Q: What is the starting design, and how does it sit on the target?

The target, an SRCR domain-containing protein from Episquamata: MGPQKLFRWMLLIHAALLQESGIVDIVMLLNGWNRCVGRLEVYYRGIWGTVCDDYFNPINAHVACNQLACGNATKVVGWAYFGQGSGNISLDDVKCTGNEPTIWDCVHAGWFNHDCGHNEDVGVICSGNISLNIYI

The starting nanobody: DVQLVESGGGLVQPGGSLRLSCAASGDSITNYAMGWYRQAPGKQRELVATIYGAGALEYADSVKGRFTISRDNAKNTVYLQMNSLRPEDTAVYYCNAVAAVPGKNRPAYWGQGTLVTVSS

Folding the sequences together gives this model.
């Protein structure tokens, strides 16, 4: 099992335990080279899903990066740049103002409402962790 | 815009191997999902293999274990290594680039195709 799959499984186990309390929903960036880069996925009410790249812009990515404590967005990529996800597509037509605490607090088409395939799974590249801030 | 030129097609016996090349110019292939499609006479064009911008790979079930897509970013070139070729692999093979940008109106580009004939 690769490191990102193991990490995802550990987060799923943790989220399942907290699901009984009704307080844990998670965003992740998968299949990139670190936790601040990858395909955007959300765990909401026990259900994992990807985010469609339709109209997904840098402001949306900024909210996702901030939610993950990954600094600012540096790039948005589409057309499954980080590979296709599987299962559900949770969000589409996301329209953030930039100050939302979570990506799902942004205006969107409603949970699981989309006209997308997984070849449209959005990816986000954040400015990152301490090692990615080498310019300071 | 990216321009794509395929090469490496030809006549090969069943069980043989060929390597197709797709030389790209005008933009870096890492900004695209690069793919190989094929079209046999009288059939619709079908996906064979894709290499996504960050390097994830996907294959059609009919070619898994026999074909390998790869790329050389320094040469801006995508390859399709075709091993254990069968007569049903006979087709015109096309290189494709789909821009790895968000949105519904993303640019896509096609090469001219290269013929592969697998015949005894």
């Amino acid at each position: 099992m690769g490191p990102q799959k193991l990490f995802r499984w550990m987060l799923l186990i943790h989220a399942a335990l907290l699901q009984e309390s009704g307080i844990v929903d998670i965003v992740m960036l998968l299949n990139g080279w670190n936790r601040c880069v990858g395909r955007l996925e959300v765990y909401y009410r026990g259900i994992w899903g990807t985010v469609c790249d339709d109209y997904f812009n840098p402001i949306n990515a900024h909210v996702a990066c901030n939610q993950l404590a990954c600094g600012n967005a540096t790039k948005v990529v589409g057309w499954a740049y980080f590979g296709q996800g599987s299962g559900n597509i949770s969000l589409d037509d996301v329209k953030c103002t930039g100050n939302e605490p979570t990506i799902w607090d942004c205006v969107h088409a409603g949970w699981f409402n989309h006209d997308c395939g997984h070849n449209e799974d959005v990816g986000v590249i954040c400015s990152g962790n301490i090692s990615l801030n080498i310019y300071i | 815009d990216v321009q794509l030129v395929e090469s490496g097609g030809g006549l090969v016996q069943p069980g043989g191997s060929l390597r197709l090349s797709c030389a790209a110019s005008g933009d870096s292939i890492t900004n695209y999902a690069m793919g190989w499609y094929r079209q046999a006479p009288g059939k619709q064009r079908e996906l064979v293999a894709t290499i996504y911008g960050a390097g994830a790979l996907e294959y059609a079930d009919s070619v898994k274990g026999r074909f390998t897509i790869s790329r050389d970013n320094a040469k801006n070139t995508v390859y399709l290594q075709m091993n254990s070729l069968r007569p049903e692999d006979t087709a015109v093979y096309y290189c494709n680039a789909v821009a790895a940008v968000p949105g519904k109106n993303r640019p896509a580009y096609w090469g001219q195709g290269t013929l592969v004939t697998v015949s005894s």

A: All structures and outcomes here are computed predictions, not laboratory measurements. Numbering runs sequentially along each chain, rather than by an antibody scheme.

The binder's CDR2 lies along the target's Ala80 to Gln84, with Tyr52 and Glu58 hydrogen bonding to Gln84 and Ala54 pairing backbones with Tyr81. Its CDR3 covers the target's Val76 to Tyr81 and extends Lys104 and Arg106 toward an acidic patch formed by the target's Asp53, Asp54 and Asp115.

Q: What does Ala33Gly+Tyr52Asn do in the first step?

A: The modelled interface deteriorates sharply, and the binder has no reliable placement. Ala33 in CDR1 only grazes the target's Trp79, whereas Tyr52 rests on its Ala80 and bonds to Gln84. Losing the ring is the likelier cause, but the pair cannot establish that.

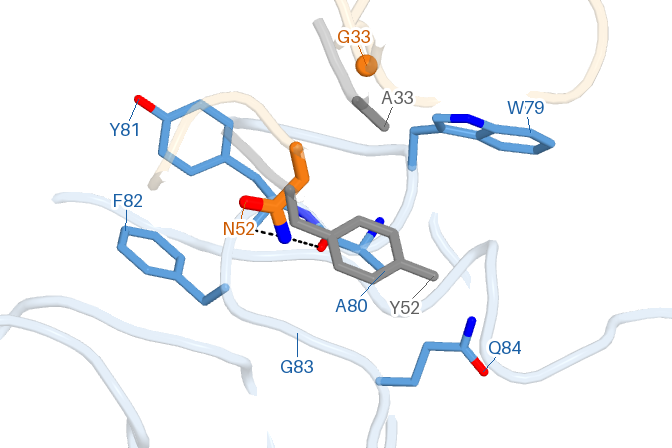
Binder mutations Ala33Gly+Tyr52Asn near target Trp79 to Gln84, with old side chains gray, new ones orange and target residues blue. The close-ups each come from a single predicted structure, whose polar contacts are dashed; the discussion ignores those that don't recur across predictions.

Q: What about Asn31Phe+Val98Gly in the binder?

A: The modelled interface deteriorates. Phenylalanine in CDR1 loses asparagine's light touch on the target's Lys75, and glycine in CDR3 gives up most of valine's packing on Trp79. New contacts elsewhere, including binder Ala33 against that tryptophan, apparently fail to compensate.

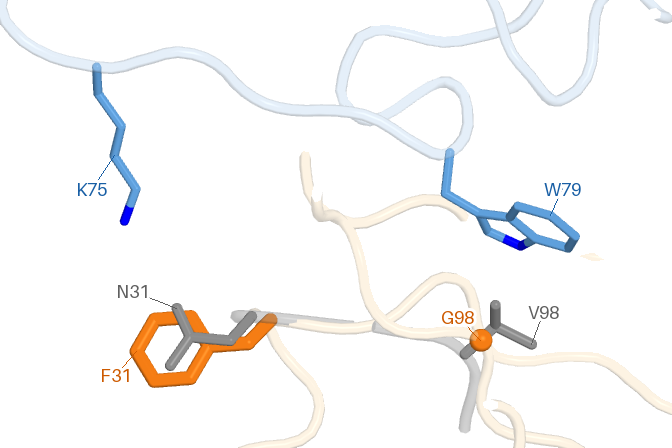
Binder Asn31Phe+Val98Gly with target Lys75 and Trp79.

Q: And Val98Pro by itself?

A: Here too the modelled interface deteriorates, leaving the pose uncertain. Proline may distort the backbone at the base of CDR3 and disturb the nonpolar contact valine makes with the target's Trp79.

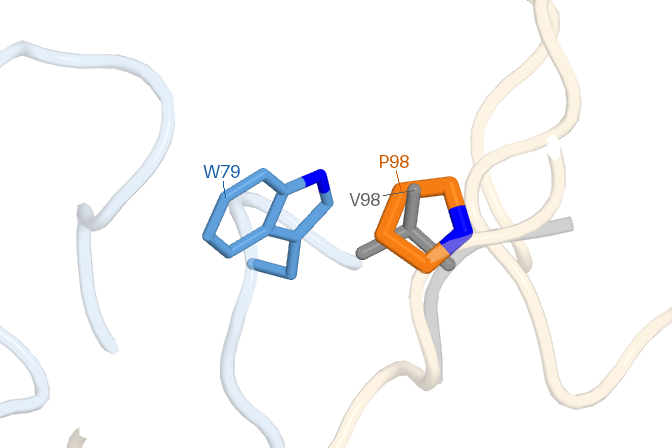
Binder Val98Pro beside target Trp79.

Q: How does Glu58Asp fare?

A: The modelled interface improves, and this becomes the parent sequence. Aspartate keeps the hydrogen bond to the target's Gln84, although glutamate's packing against it is gone. The shorter side chain may hold that bond with less loss of flexibility.

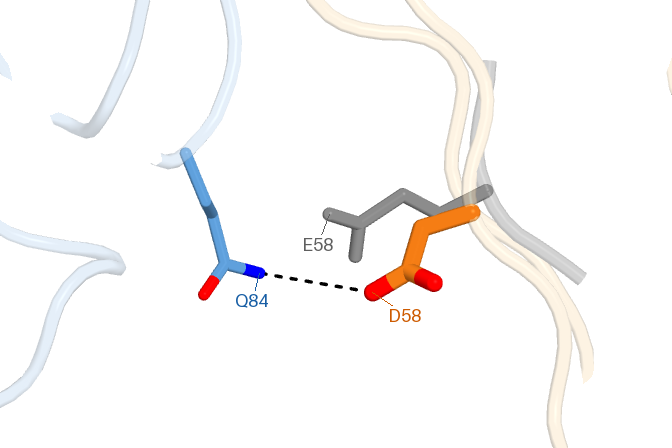
Binder Glu58Asp beside target Gln84.

Q: What happens with Tyr52Asn alone?

A: It makes the modelled interface deteriorate severely, with no dependable pose. In this parent sequence, tyrosine lies against the target's Ala80 and Gly83 while bonding to Gln84. Asparagine can form hydrogen bonds but probably lacks the necessary reach and flat surface.

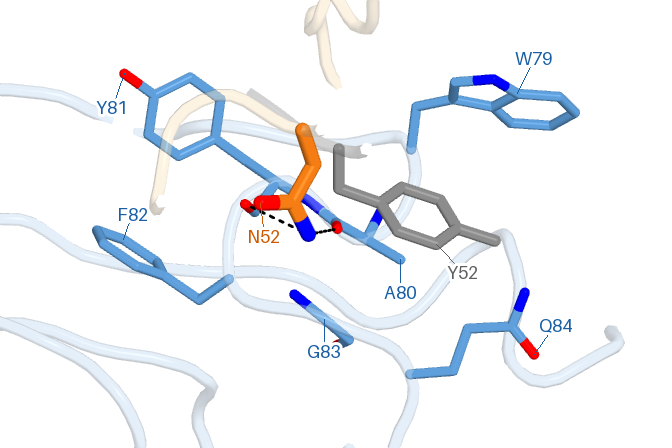
Binder Tyr52Asn with target Trp79 to Gln84.

Q: What follows from Val98Ile+Pro102Asn in CDR3?

A: The modelled interface deteriorates greatly. Isoleucine still packs against the target's Trp79. Asparagine retains proline's contacts with the target's Asp53 and Val76 and bonds to the Phe56 backbone, but loses Val77. Proline's rigidity may be missed, though either mutation could contribute.

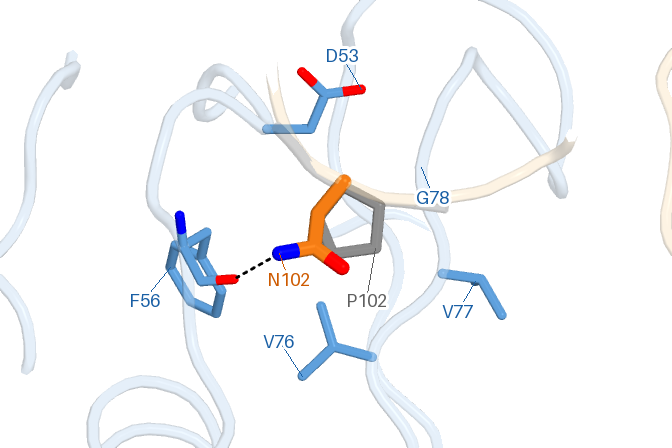
Binder Pro102Asn among target Asp53, Phe56, Val76, Val77 and Gly78.

Q: What does Tyr52Asp give?

A: A steep deterioration of the modelled interface, and no settled placement. Like asparagine, aspartate seems too short and polar to replace a ring lying over the target's Ala80 and Gly83.

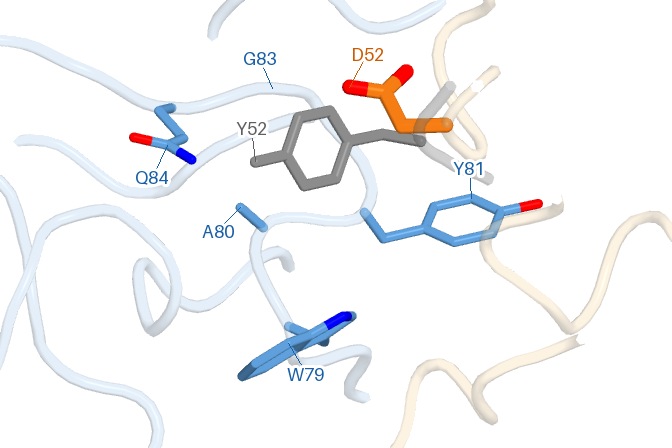
Binder Tyr52Asp with target Trp79, Ala80, Tyr81, Gly83 and Gln84.

Q: How about Asp58Tyr+Lys104Asn?

A: The modelled interface deteriorates by a wide margin. Tyrosine loses the bond to the target's Gln84 and finds no lasting partner. Neutral asparagine merely brushes the target's Asp54 and Tyr55, where lysine forms salt bridges with Asp54 and Asp115. Both losses plausibly matter, despite a new bridge from binder Arg106 to target Glu120.

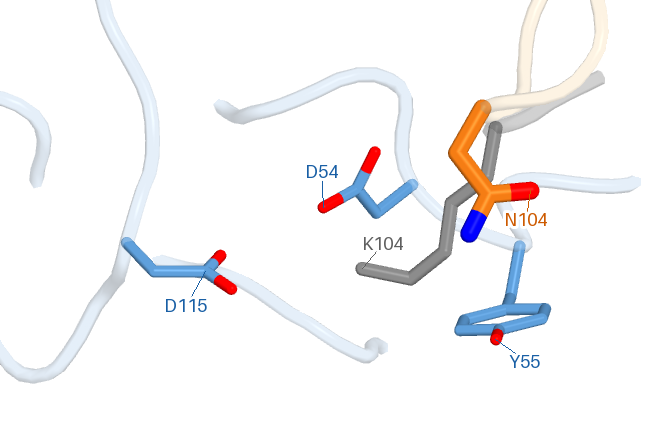
Binder Lys104Asn with target Asp54, Tyr55 and Asp115.

Q: Where does Pro102Gln lead?

A: To a deterioration of the modelled interface. Glutamine behaves like asparagine here, gaining a bond to the target's Phe56 backbone while losing Val77. That extra bond apparently cannot replace proline's compact shape and its restraint on the loop.

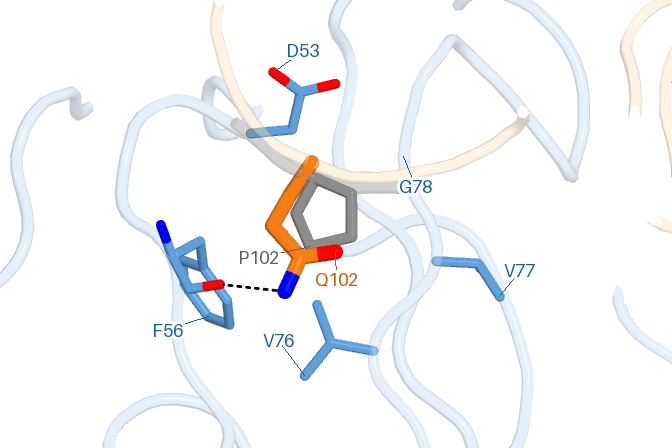
Binder Pro102Gln among target Asp53, Phe56, Val76, Val77 and Gly78.

Q: What is the effect of Ala99Gly+Lys104Tyr?

A: The modelled interface deteriorates drastically, and the pose becomes unreliable. Ala99 hardly contacts the target's Trp79, but glycine could loosen CDR3. Tyrosine removes the charge that pairs with the target's Asp54 and Asp115. The two effects cannot be separated.

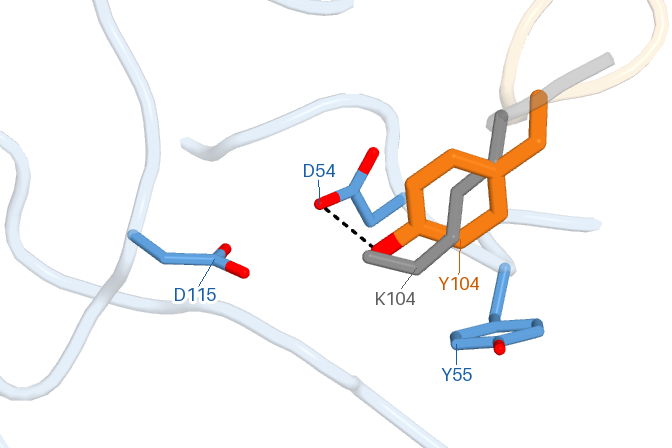
Binder Lys104Tyr with target Asp54, Tyr55 and Asp115.

Q: And Ala56Ser in CDR2?

A: The modelled interface is essentially unchanged, so the parent sequence stays. Alanine skims the target's Gly83. Serine also comes near the target's Asn31 and Phe82, but its hydroxyl forms no steady bond.

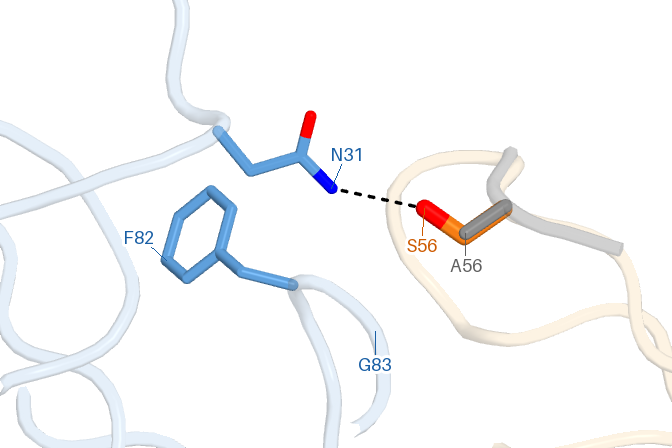
Binder Ala56Ser near target Asn31, Phe82 and Gly83.

Q: What comes of Ala100Gly?

A: The modelled interface deteriorates. The backbone hydrogen bond to the target's Gly78 survives, but packing against Tyr81 disappears. Even a single methyl group seems useful against that ring, and glycine may also slacken the loop.

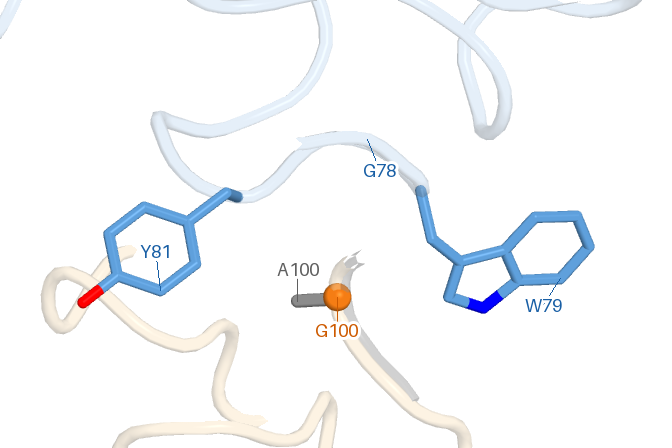
Binder Ala100Gly with target Gly78, Trp79 and Tyr81.

Q: How does the design respond to Ala100Met+Arg106Ser?

A: With a large deterioration of the modelled interface and no trustworthy pose. Methionine may crowd alanine's place beside the target's Tyr81. Serine can supply neither arginine's salt bridge to the target's Asp53 nor its long contact with Trp79. Either could be responsible.

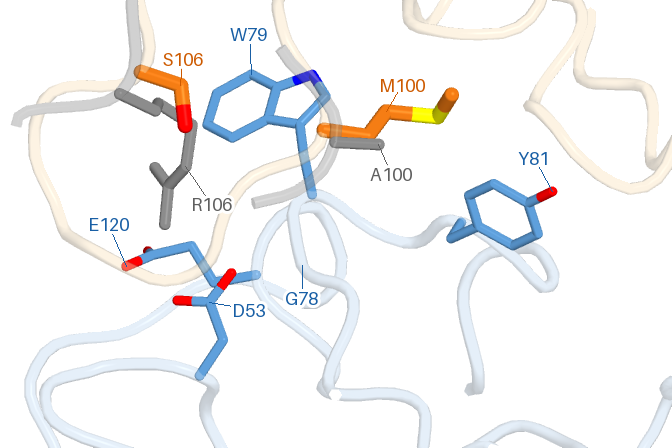
Binder Ala100Met+Arg106Ser with target Asp53, Gly78, Trp79, Tyr81 and Glu120.

Q: What about Tyr52Glu+Val101Gln?

A: The modelled interface deteriorates heavily, again without a clear placement. Val101 in CDR3 only lightly meets the target's Asp53, Gly78 and Trp79. Glutamate removes the ring over the target's Ala80 and Gly83, which fits the other Tyr52 replacements, though glutamine's share is unknown.

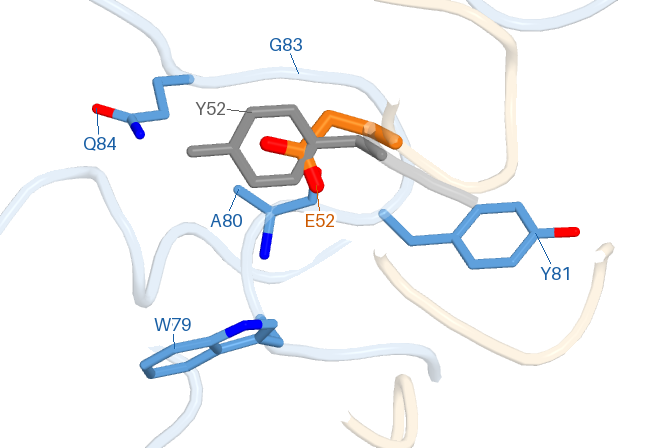
Binder Tyr52Glu with target Trp79, Ala80, Tyr81, Gly83 and Gln84.

Q: What does Ala108Glu do?

A: The modelled interface improves, and the mutation joins Glu58Asp in the parent sequence. Neither alanine nor glutamate at this CDR3 position keeps contact with the target, so the contacts do not explain the gain.

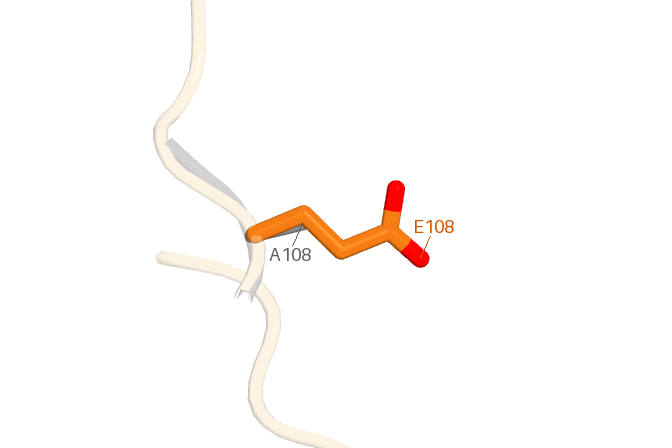
Binder Ala108Glu, with no target residue near enough to draw.

Q: And Ala56Ser+Gly103Arg?

A: The modelled interface improves, and both mutations are kept. Serine now hydrogen bonds to the target's Asn31. Arginine loses glycine's backbone bond to the target's Asp53 and only grazes that residue, while binder Pro102 loses contact with target Val77. Added positive charge near the acidic patch might help, but arginine forms no salt bridge. Serine alone makes no difference in the earlier parent sequence and arginine is never tried alone, so the credit belongs to the pair.

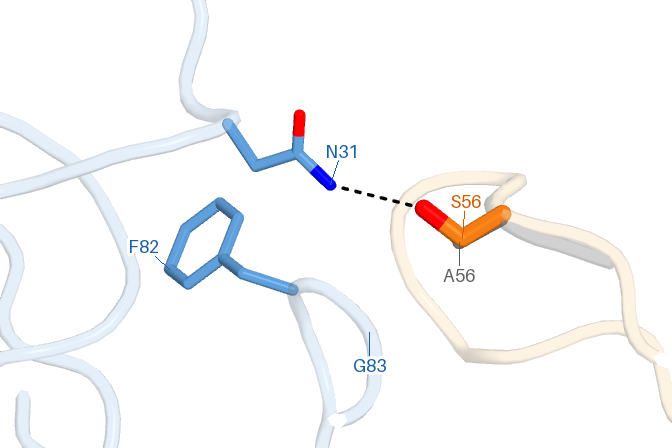
Binder Ala56Ser near target Asn31, Phe82 and Gly83.

Q: Which design is best overall?

A: The one carrying Ala56Ser+Glu58Asp+Gly103Arg+Ala108Glu. Its modelled interface improves greatly on the start and is predicted with confidence.

Its sequence: DVQLVESGGGLVQPGGSLRLSCAASGDSITNYAMGWYRQAPGKQRELVATIYGAGSLDYADSVKGRFTISRDNAKNTVYLQMNSLRPEDTAVYYCNAVAAVPRKNRPEYWGQGTLVTVSS

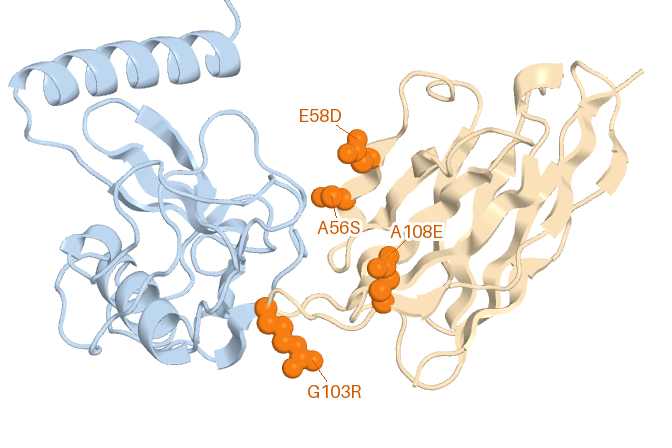
The whole final complex, with the target pale blue, the binder pale orange and side chains that differ from the start as orange spheres.

Q: What does this target want from a binder?

A: The predictions favor a CDR2 that follows the target's Ala80 to Gln84. That means an aromatic ring with a hydroxyl at binder position 52, backbone pairing from Ala54 to the target's Tyr81, and a short acid at 58 to bond with Gln84. Serine at 56 can reach the target's Asn31, though its benefit appears only alongside Arg103. Glutamate at 108 is favored for reasons that remain unclear.

In CDR3, they favor compact nonpolar residues: Val98 against the target's Trp79, Ala100 against Tyr81 and Pro102 against Val76. Long, positive side chains at 104 and 106 pair with the target's Asp53, Asp54 and Asp115, although the evidence for their importance comes from paired mutations.

The predictions argue against swapping the binder's Tyr52 for an amide or acid, putting proline at 98, trimming 98 or 100 to glycine, trading Pro102 for an amide, or removing the charges that face the acidic patch.